Researcher: A phenylalanine on a strand of the sporulation protein YabP marks the site this helical minibinder is designed to cover.

The target sequence is MEDRIMKNHKISLFNRGSGSISGVREVISFDLNEIILDTEQGLLMIHGEDLHVTRLTVEKGEVEIEGVVDSFVYSDSGPGKGEKGGIMRRLFR

The starting binder is SAIIEKIREDIKEAFQGVIDEMEAEIEAGIITKDNFDDIFEAKSEEVLEALQAKYADSWSPEAFSYFLIYEFRAYNILKKHLDEVEAANQ

Here is the predicted structure of the unmutated complex.
């Protein structure tokens, strides 16, 4: 049996200020108010204030963030077949 | 801000250089799965040190966030390339 690597997707958030996200395949975009991640469970949009990425672990696809987190929102309309041009430009900053 | 955009572009260009160099070394068989992580880590540390020196008065947590993101993207690109080259040789 060949190696099968299944990456679980988890969000851990401590005091709305320190977060860990696993199962991340790619960081789509980042700024101080918005982080967009491509995850094993879909596109994840993180909104907040003074957001920073403090650690990225390549083997597990883990992203550690800090700041003030307002929301985590999943979207299935990320990059893929049938892309909408204007939406894609905003996501790929 | 204009300075963070300049830093981001310098980070992007630096890692494009790392990608170009390491892809050639992977195709030449110099880089393998046994030494890939060590070589990438060393090149990434050089990029960070150079950028922190160049932007000593303006380096920030925001700049470091961009550094980590471009490092991660470069790692994924190169690891995928290494896997493809090694699979083609089997």
């Amino acid at each position: 049996m060949e190696d099968r690597i299944m990456k679980n997707h988890k969000i851990s958030l401590f005091n709305r200020g320190s977060g860990s996200i696993s199962g991340v395949r790619e960081v789509i975009s980042f700024d101080l108010n918005e982080i967009i991640l491509d995850t094993e469970q879909g596109l994840l949009m993180i909104h907040g204030e003074d957001l920073h990425v403090t650690r990225l672990t390549v083997e597990k696809g883990e992203v550690e963030i800090e700041g003030v987190v307002d929301s985590f929102v999943y979207s299935d309309s990320g990059p893929g077949k049938g892309e909408k041009g204007g939406i894609m430009r905003r996501l790929f900053r | 801000s204009a300075i963070i955009e300049k830093i981001r572009e310098d980070i992007k260009e630096a890692f494009q250089g790392v990608i170009d160099e390491m892809e050639a070394e992977i195709e030449a068989g110099i880089i393998t799965k046994d030494n890939f992580d060590d070589i990438f880590e060393a090149k990434s540390e050089e990029v960070l040190e150079a950028l922190q020196a160049k932007y000593a008065d303006s380096w920030s947590p925001e700049a470091f966030s961009y550094f980590l993101i471009y490092e991660f993207r470069a790692y994924n690109i190169l690891k995928k390339h290494l896997d493809e080259v090694e699979a083609a040789n089997q």

How do they meet?

Modeller: The binder's third helix lies along the target's strands, touching that residue, Phe30, along with Val27, Val53 and Leu56. Every structure and binding outcome here is calculated, and none is measured.

Researcher: The first round is Pro61Lys/His81Phe. Binder Pro61 rests against target His52, while His81 has no steady partner. Is the pair beneficial?

Modeller: Yes, it is predicted to be, and it becomes the current lead. Lys61 keeps His52 and adds a salt bridge to target Glu66, while Phe81 meets target Arg89. Either addition could explain the gain.

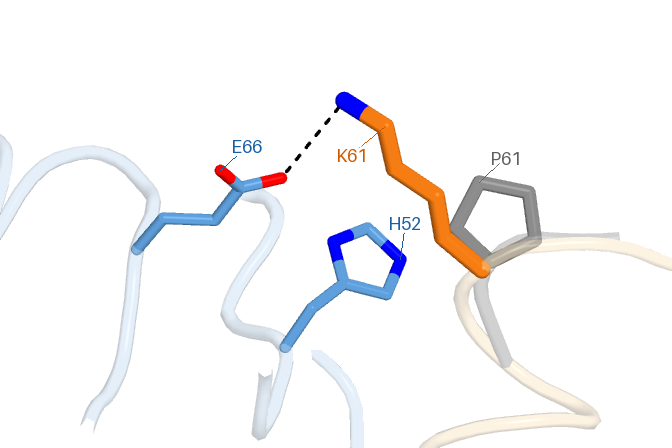
Pro61Lys beside target His52 and Glu66, with old side chains gray, new ones orange and target residues blue. Each close-up shows one of several predicted models, with close polar atoms joined by dashes; the discussion ignores those that don't recur across predictions.

Researcher: Lys12 and Tyr70 both touch target Leu91, and Tyr70 hydrogen-bonds to the target's Phe92 backbone. Does Lys12Pro/Tyr70Lys damage binding?

Modeller: It does; predicted binding suffers badly. Neither replacement holds the target. Proline may also disrupt the first helix, so the blame cannot be divided.

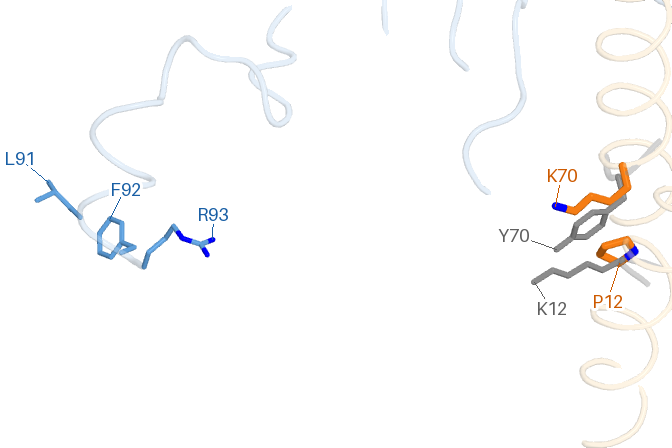
Tyr70Lys and Lys12Pro with target Leu91, Phe92 and Arg93.

Researcher: Phe15 grazes target Leu91, and Leu68 lies against target Val53 through Leu56. Does Phe15Leu/Leu68Tyr weaken the interaction?

Modeller: Yes, greatly, in the prediction. Both positions lose contact, the binder shifts, and its Tyr66 stops bonding to the target's Phe30 backbone. Tyrosine may be too bulky for leucine's place.

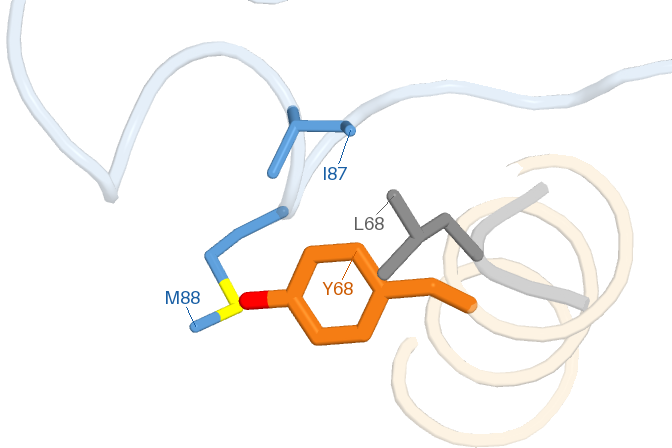
Leu68Tyr with target Ile87 and Met88, the old binder overlaid on the new pose.

Researcher: Next is Leu68Ile/Arg73Lys, changing that same leucine. Arg73 forms a salt bridge with target Glu26 and bonds to the target backbone at Val27, Ile28, Phe92 and Arg93. Does this variant bind less or more avidly?

Modeller: Far less avidly, as modelled. Ile68 keeps leucine's partners, but Lys73 retains only Glu26 and Val27, and binder Asn76 loses its hydrogen bonds. Lysine preserves the charge but probably cannot replace arginine's broad array of hydrogen-bond donors.

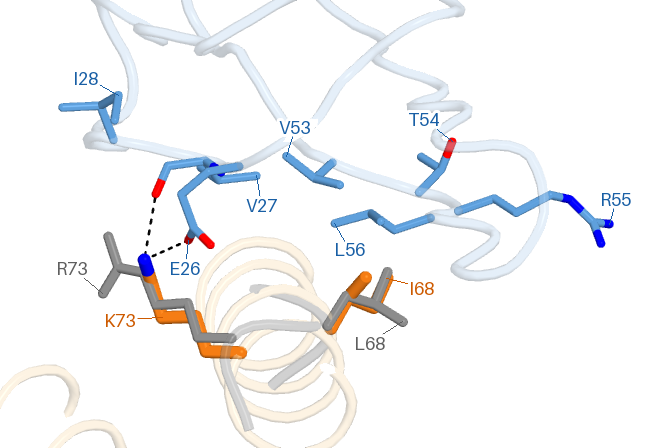
Arg73Lys and Leu68Ile with target Glu26 to Ile28 and Val53 to Leu56.

Researcher: Asn76 bonds to target Glu26 and the Arg25 backbone, beside Arg73's network. Would ordering Arg73Phe/Asn76Asp give me a better binder?

Modeller: No, a much worse one is expected. In a shifted pose, Phe73 touches target Val27, Met88, Arg89 and Phe92, and Asp76 pairs with Arg89. These contacts apparently cannot replace the hydrogen bonds to the strand.

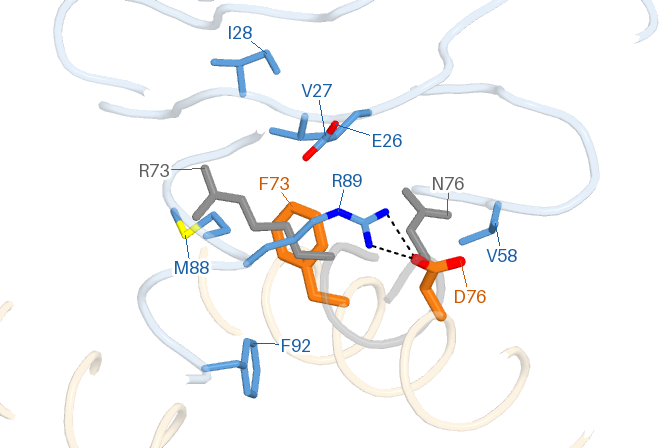
Arg73Phe and Asn76Asp with target Glu26, Val27, Met88, Arg89 and Phe92.

Researcher: Can Arg73Phe/Phe81Lys be regarded as beneficial? It replaces the same arginine and the ring touching target Arg89.

Modeller: No, it is computed to be detrimental. Phe73 lies against target Met88, Arg89 and Phe92, and Lys81 finds no partner. Binder Asn76 again loses its bonds, suggesting that Arg73 helps hold it in position.

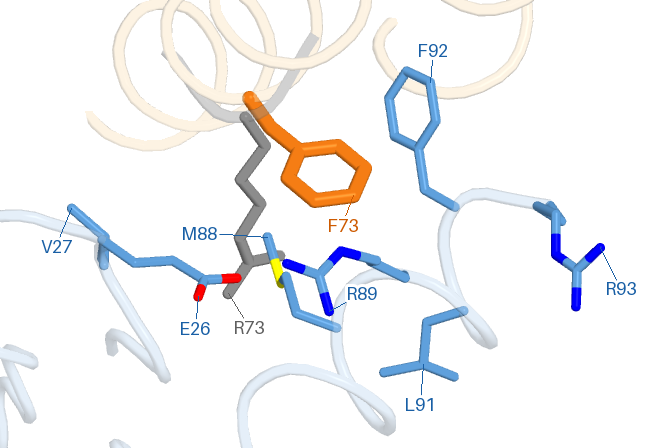
Arg73Phe with target Glu26, Val27, Met88, Arg89 and Phe92.

Researcher: Ile69 touches target Val27, Phe30 and Val53, while Phe72 spans Arg25 to Val27, Leu56 and Val58. Assess whether Ile69Val/Phe72Asn damages binding.

Modeller: It does; modelled binding suffers. Val69 keeps only Val27, and Asn72 only Leu56 and Val58. The binder moves and its Arg73 loses the salt bridge. The smaller side chains probably underfill this largely hydrophobic surface.

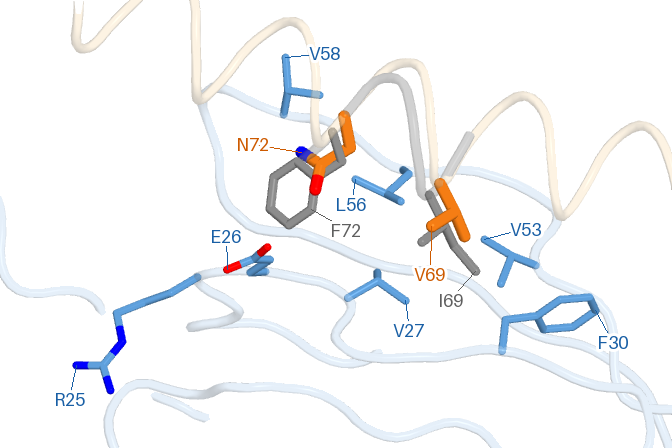
Phe72Asn and Ile69Val with target Val27, Phe30, Val53, Leu56 and Val58.

Researcher: Lys61Arg/Ile69Phe enlarges that isoleucine and replaces the lysine contacting target His52 and Glu66. Does it weaken the interaction?

Modeller: Yes, the predicted weakening is severe, and no reliable placement emerges. Arginine keeps the charge, so crowding by Phe69 is the likelier cause, though that is conjecture.

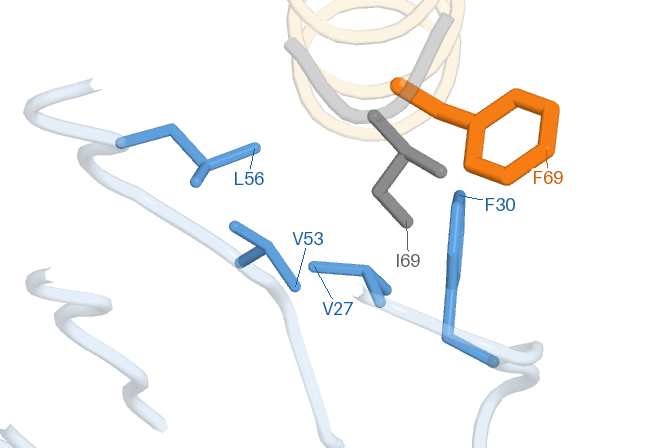
Ile69Phe with target Val27, Phe30, Val53 and Leu56.

Researcher: Ser65 nestles against target Phe30 and Val53, bonding to the latter's backbone, and Phe72 covers the patch around target Leu56. Is Ser65Leu/Phe72Pro less or more avid than the current lead?

Modeller: Far less avid by prediction, with no trustworthy pose. Leucine lacks serine's hydroxyl, while proline removes the ring and may kink the binding helix. Either could be enough.

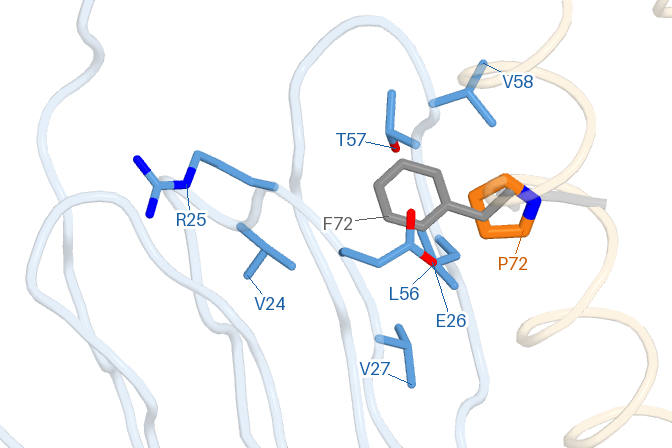
Phe72Pro overlaid on the earlier design's pose, with target Val24 to Val27 and Leu56 to Val58.

Researcher: Asp20 forms a salt bridge with target Arg90, and Ala74 brushes target Leu91. Would Asp20Glu/Ala74Glu be a better binder?

Modeller: No, a far worse one is predicted. Neither glutamate engages the target, and binder Leu68, Ile69 and Phe72 lose contacts as the pose moves. The slight original contacts hardly explain so large a drop.

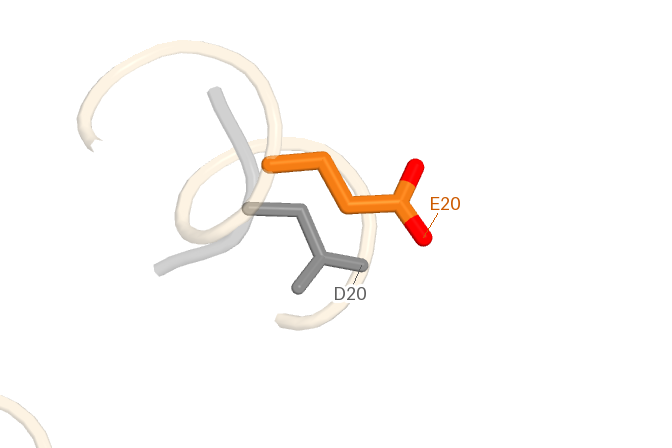
Asp20Glu with the old binder overlaid on the new pose and no target residue near enough to draw.

Researcher: In the current lead, Asp37 has no steady partner and Ile77 touches target Arg89. Is Asp37Leu/Ile77Val beneficial?

Modeller: Yes, the prediction improves, and this becomes the current lead. Leu37 settles against target Glu59, while Val77 only skims Arg89. Binder Phe72 gains target Val24, and Tyr75 gains Glu59. Removing an acid near Glu59 plausibly helps, although binder Glu41 now sits close to that like charge.

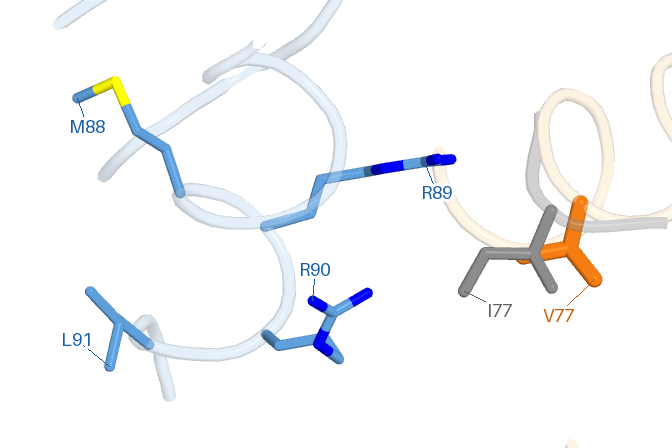
Ile77Val with target Met88, Arg89, Arg90 and Leu91.

Researcher: Binder Glu62 touches target Leu32, and Glu71 touches target Val58. Does Glu62His/Glu71Phe damage binding?

Modeller: It does; computed binding declines. Both partners remain and His62 adds target Phe30, though binder Arg8 leaves target Arg93. These contacts give no clear explanation.

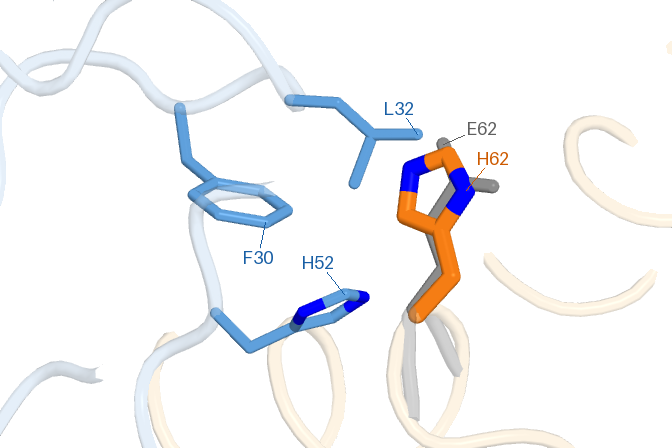
Glu62His with target Phe30, Leu32 and His52.

Researcher: Glu41 sits near target Glu59, and Ser65 bonds to the target's Val53 backbone. Does Glu41Leu/Ser65Asp weaken the interaction?

Modeller: Yes, sharply, according to the model. Leu41 just reaches target Val58. Asp65 keeps the backbone bond and adds one to target His52, but the pose shifts and binder Glu62 leaves Leu32. A charge beside target Phe30 may be costly to bury.

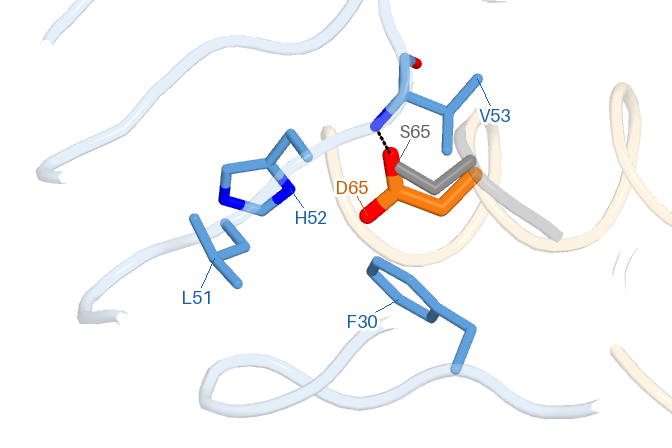
Ser65Asp with target Phe30, Leu51, His52 and Val53.

Researcher: Phe72 now touches target Val24 to Glu26, Leu56, Val58 and Gly61, and Asn76 bonds to Arg25 and Glu26. Does Phe72Trp/Asn76Glu bind less or more avidly?

Modeller: Much less avidly, by prediction. Trp72 reaches target Val63 but leaves Arg25 and Glu26, while Glu76 merely brushes Val58. The larger ring may sit differently, and glutamate cannot donate asparagine's hydrogen bonds.

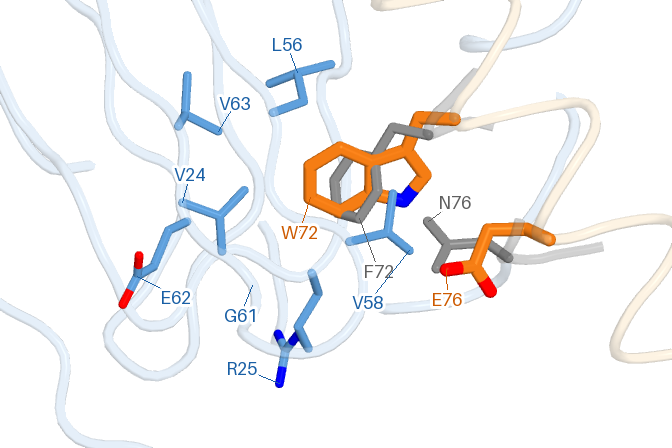
Phe72Trp and Asn76Glu with target Val24, Arg25, Leu56, Val58 and Val63.

Researcher: Leu68 covers target Val53 through Leu56, and Tyr70 now bonds to the target's Arg93 backbone. Would ordering Leu68Gln/Tyr70Lys improve on the current lead?

Modeller: No, it is expected to bind worse. Gln68 stays in place and bonds to the target backbone at Val53, Arg55 and Leu56, but Lys70 again has no partner. Losing tyrosine's hold on the target's tail may matter, though glutamine could contribute too.

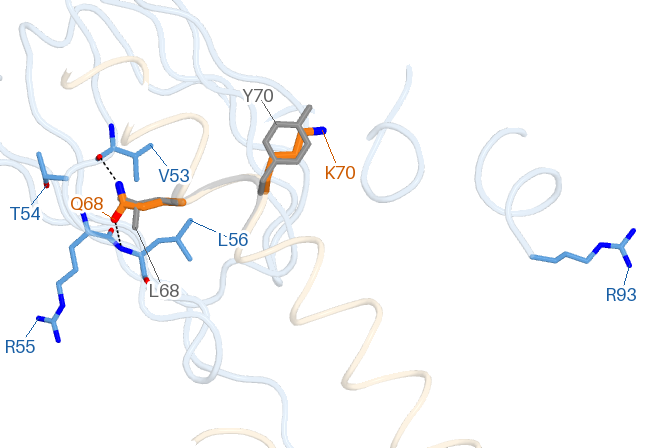
Leu68Gln and Tyr70Lys with target Val53 to Leu56 and Arg93.

Researcher: Arg8 lies against target Arg93 despite their like charges, and Tyr66 against target Phe30. Can Arg8Gln/Tyr66Asn be considered beneficial?

Modeller: No, it is predicted to be highly detrimental, leaving the binder's position uncertain. Losing the aromatic contact with Phe30 is a plausible cause, but Arg8 changes too.

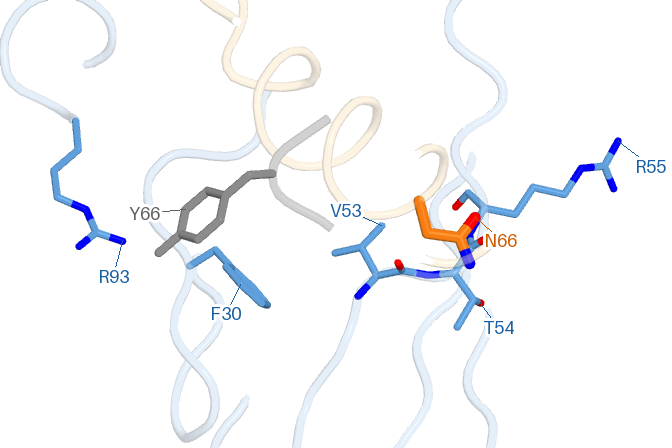
Tyr66Asn overlaid on the earlier design's pose, with target Phe30, Val53 and Arg93.

Researcher: Glu71 touches target Val58, and Arg73 links target Glu26, Val27, Ile28, Phe92 and Arg93. Assess whether Glu71Asp/Arg73Phe damages binding.

Modeller: It does; predicted binding suffers heavily. Asp71 scarcely reaches Val58, and Phe73 keeps only Phe92. Every variant replacing Arg73 fares worse, which points to its polar network, although none changes it alone.

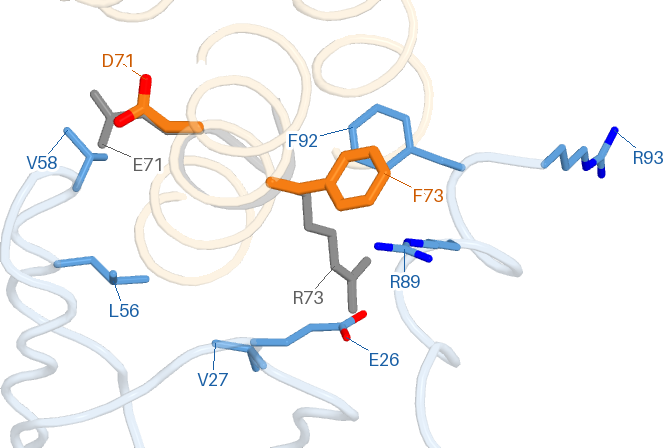
Arg73Phe and Glu71Asp with target Glu26, Val27, Val58, Phe92 and Arg93.

Researcher: Glu41Asp/Phe72Gln changes the acid near target Glu59 and the ring between target Val24 and Val58. Does it weaken the interaction?

Modeller: Yes, the modelled interaction weakens and the pose moves. Asp41 has no steady contact. Gln72 bonds to the target's Val27 backbone but gives up Val24, Arg25 and Gly61. That bond probably cannot repay the lost ring.

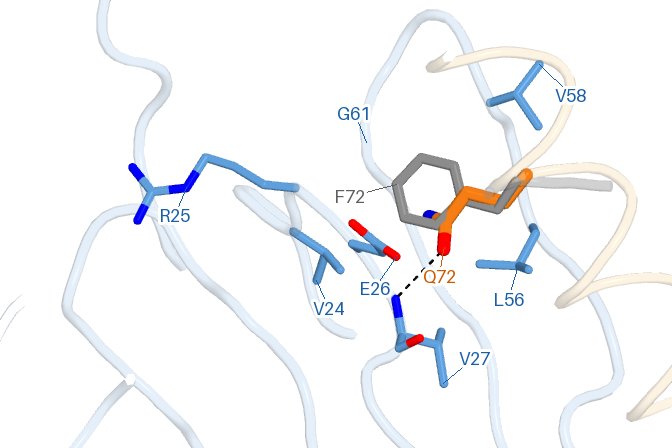
Phe72Gln with target Val24 to Val27, Leu56, Val58 and Gly61.

Researcher: Gly17 has no steady partner, and Val77 skims target Arg89. Is Gly17Glu/Val77Ile less or more avid?

Modeller: About equally avid in the prediction, so the current lead stays. Glu17 makes no steady contact, while Ile77 touches target Met88 and Arg89. Since restoring isoleucine changes little, Leu37 probably accounts for the earlier gain.

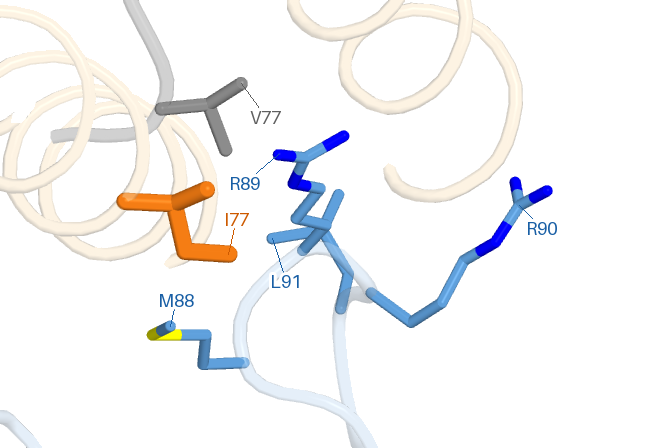
Val77Ile with target Met88, Arg89, Arg90 and Leu91.

Researcher: Which design comes out best overall?

Modeller: The one carrying Asp37Leu/Pro61Lys/Ile77Val/His81Phe. It is predicted to bind far better than the start, with a confidently modelled interface, although the Lys61 salt bridge and Phe81 contact no longer appear.

Its sequence is SAIIEKIREDIKEAFQGVIDEMEAEIEAGIITKDNFLDIFEAKSEEVLEALQAKYADSWSKEAFSYFLIYEFRAYNVLKKFLDEVEAANQ

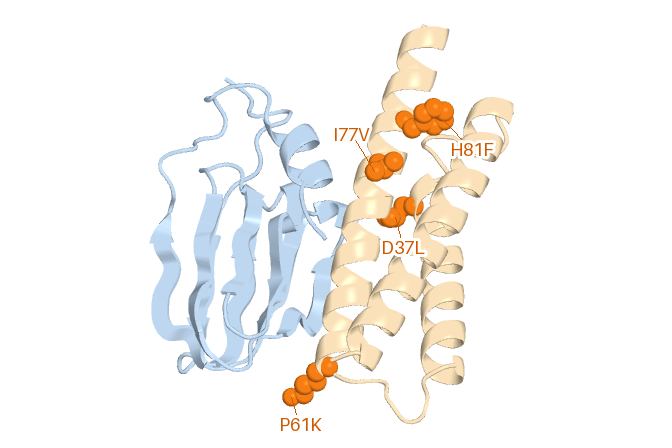
The whole final complex, with the target pale blue, the binder pale orange and side chains differing from the start as orange spheres.

Researcher: What does this target want from a binder?

Modeller: The predictions favor a helix with closely fitted nonpolar side chains: Leu68 along target Val53 to Leu56, Ile69 against Val27 and Phe30, Phe72 between Val24 and Val58, and Tyr66 on Phe30. They also favor hydrogen bonds to the target's backbone, from a small Ser65 to Val53, Asn76 to Arg25, Tyr70 to Arg93, and Arg73 to Val27 and Ile28. That arginine also pairs with target Glu26.

The gains come at the margins, with leucine at binder position 37 near target Glu59, and with Lys61 and Phe81 together. Position 77 appears to accept valine or isoleucine. The predictions argue against helix prolines, resizing the central hydrophobic residues, adding charge at position 65, and trading away the donors at 73 and 76. Because the mutations come in pairs, each single-position preference remains an inference.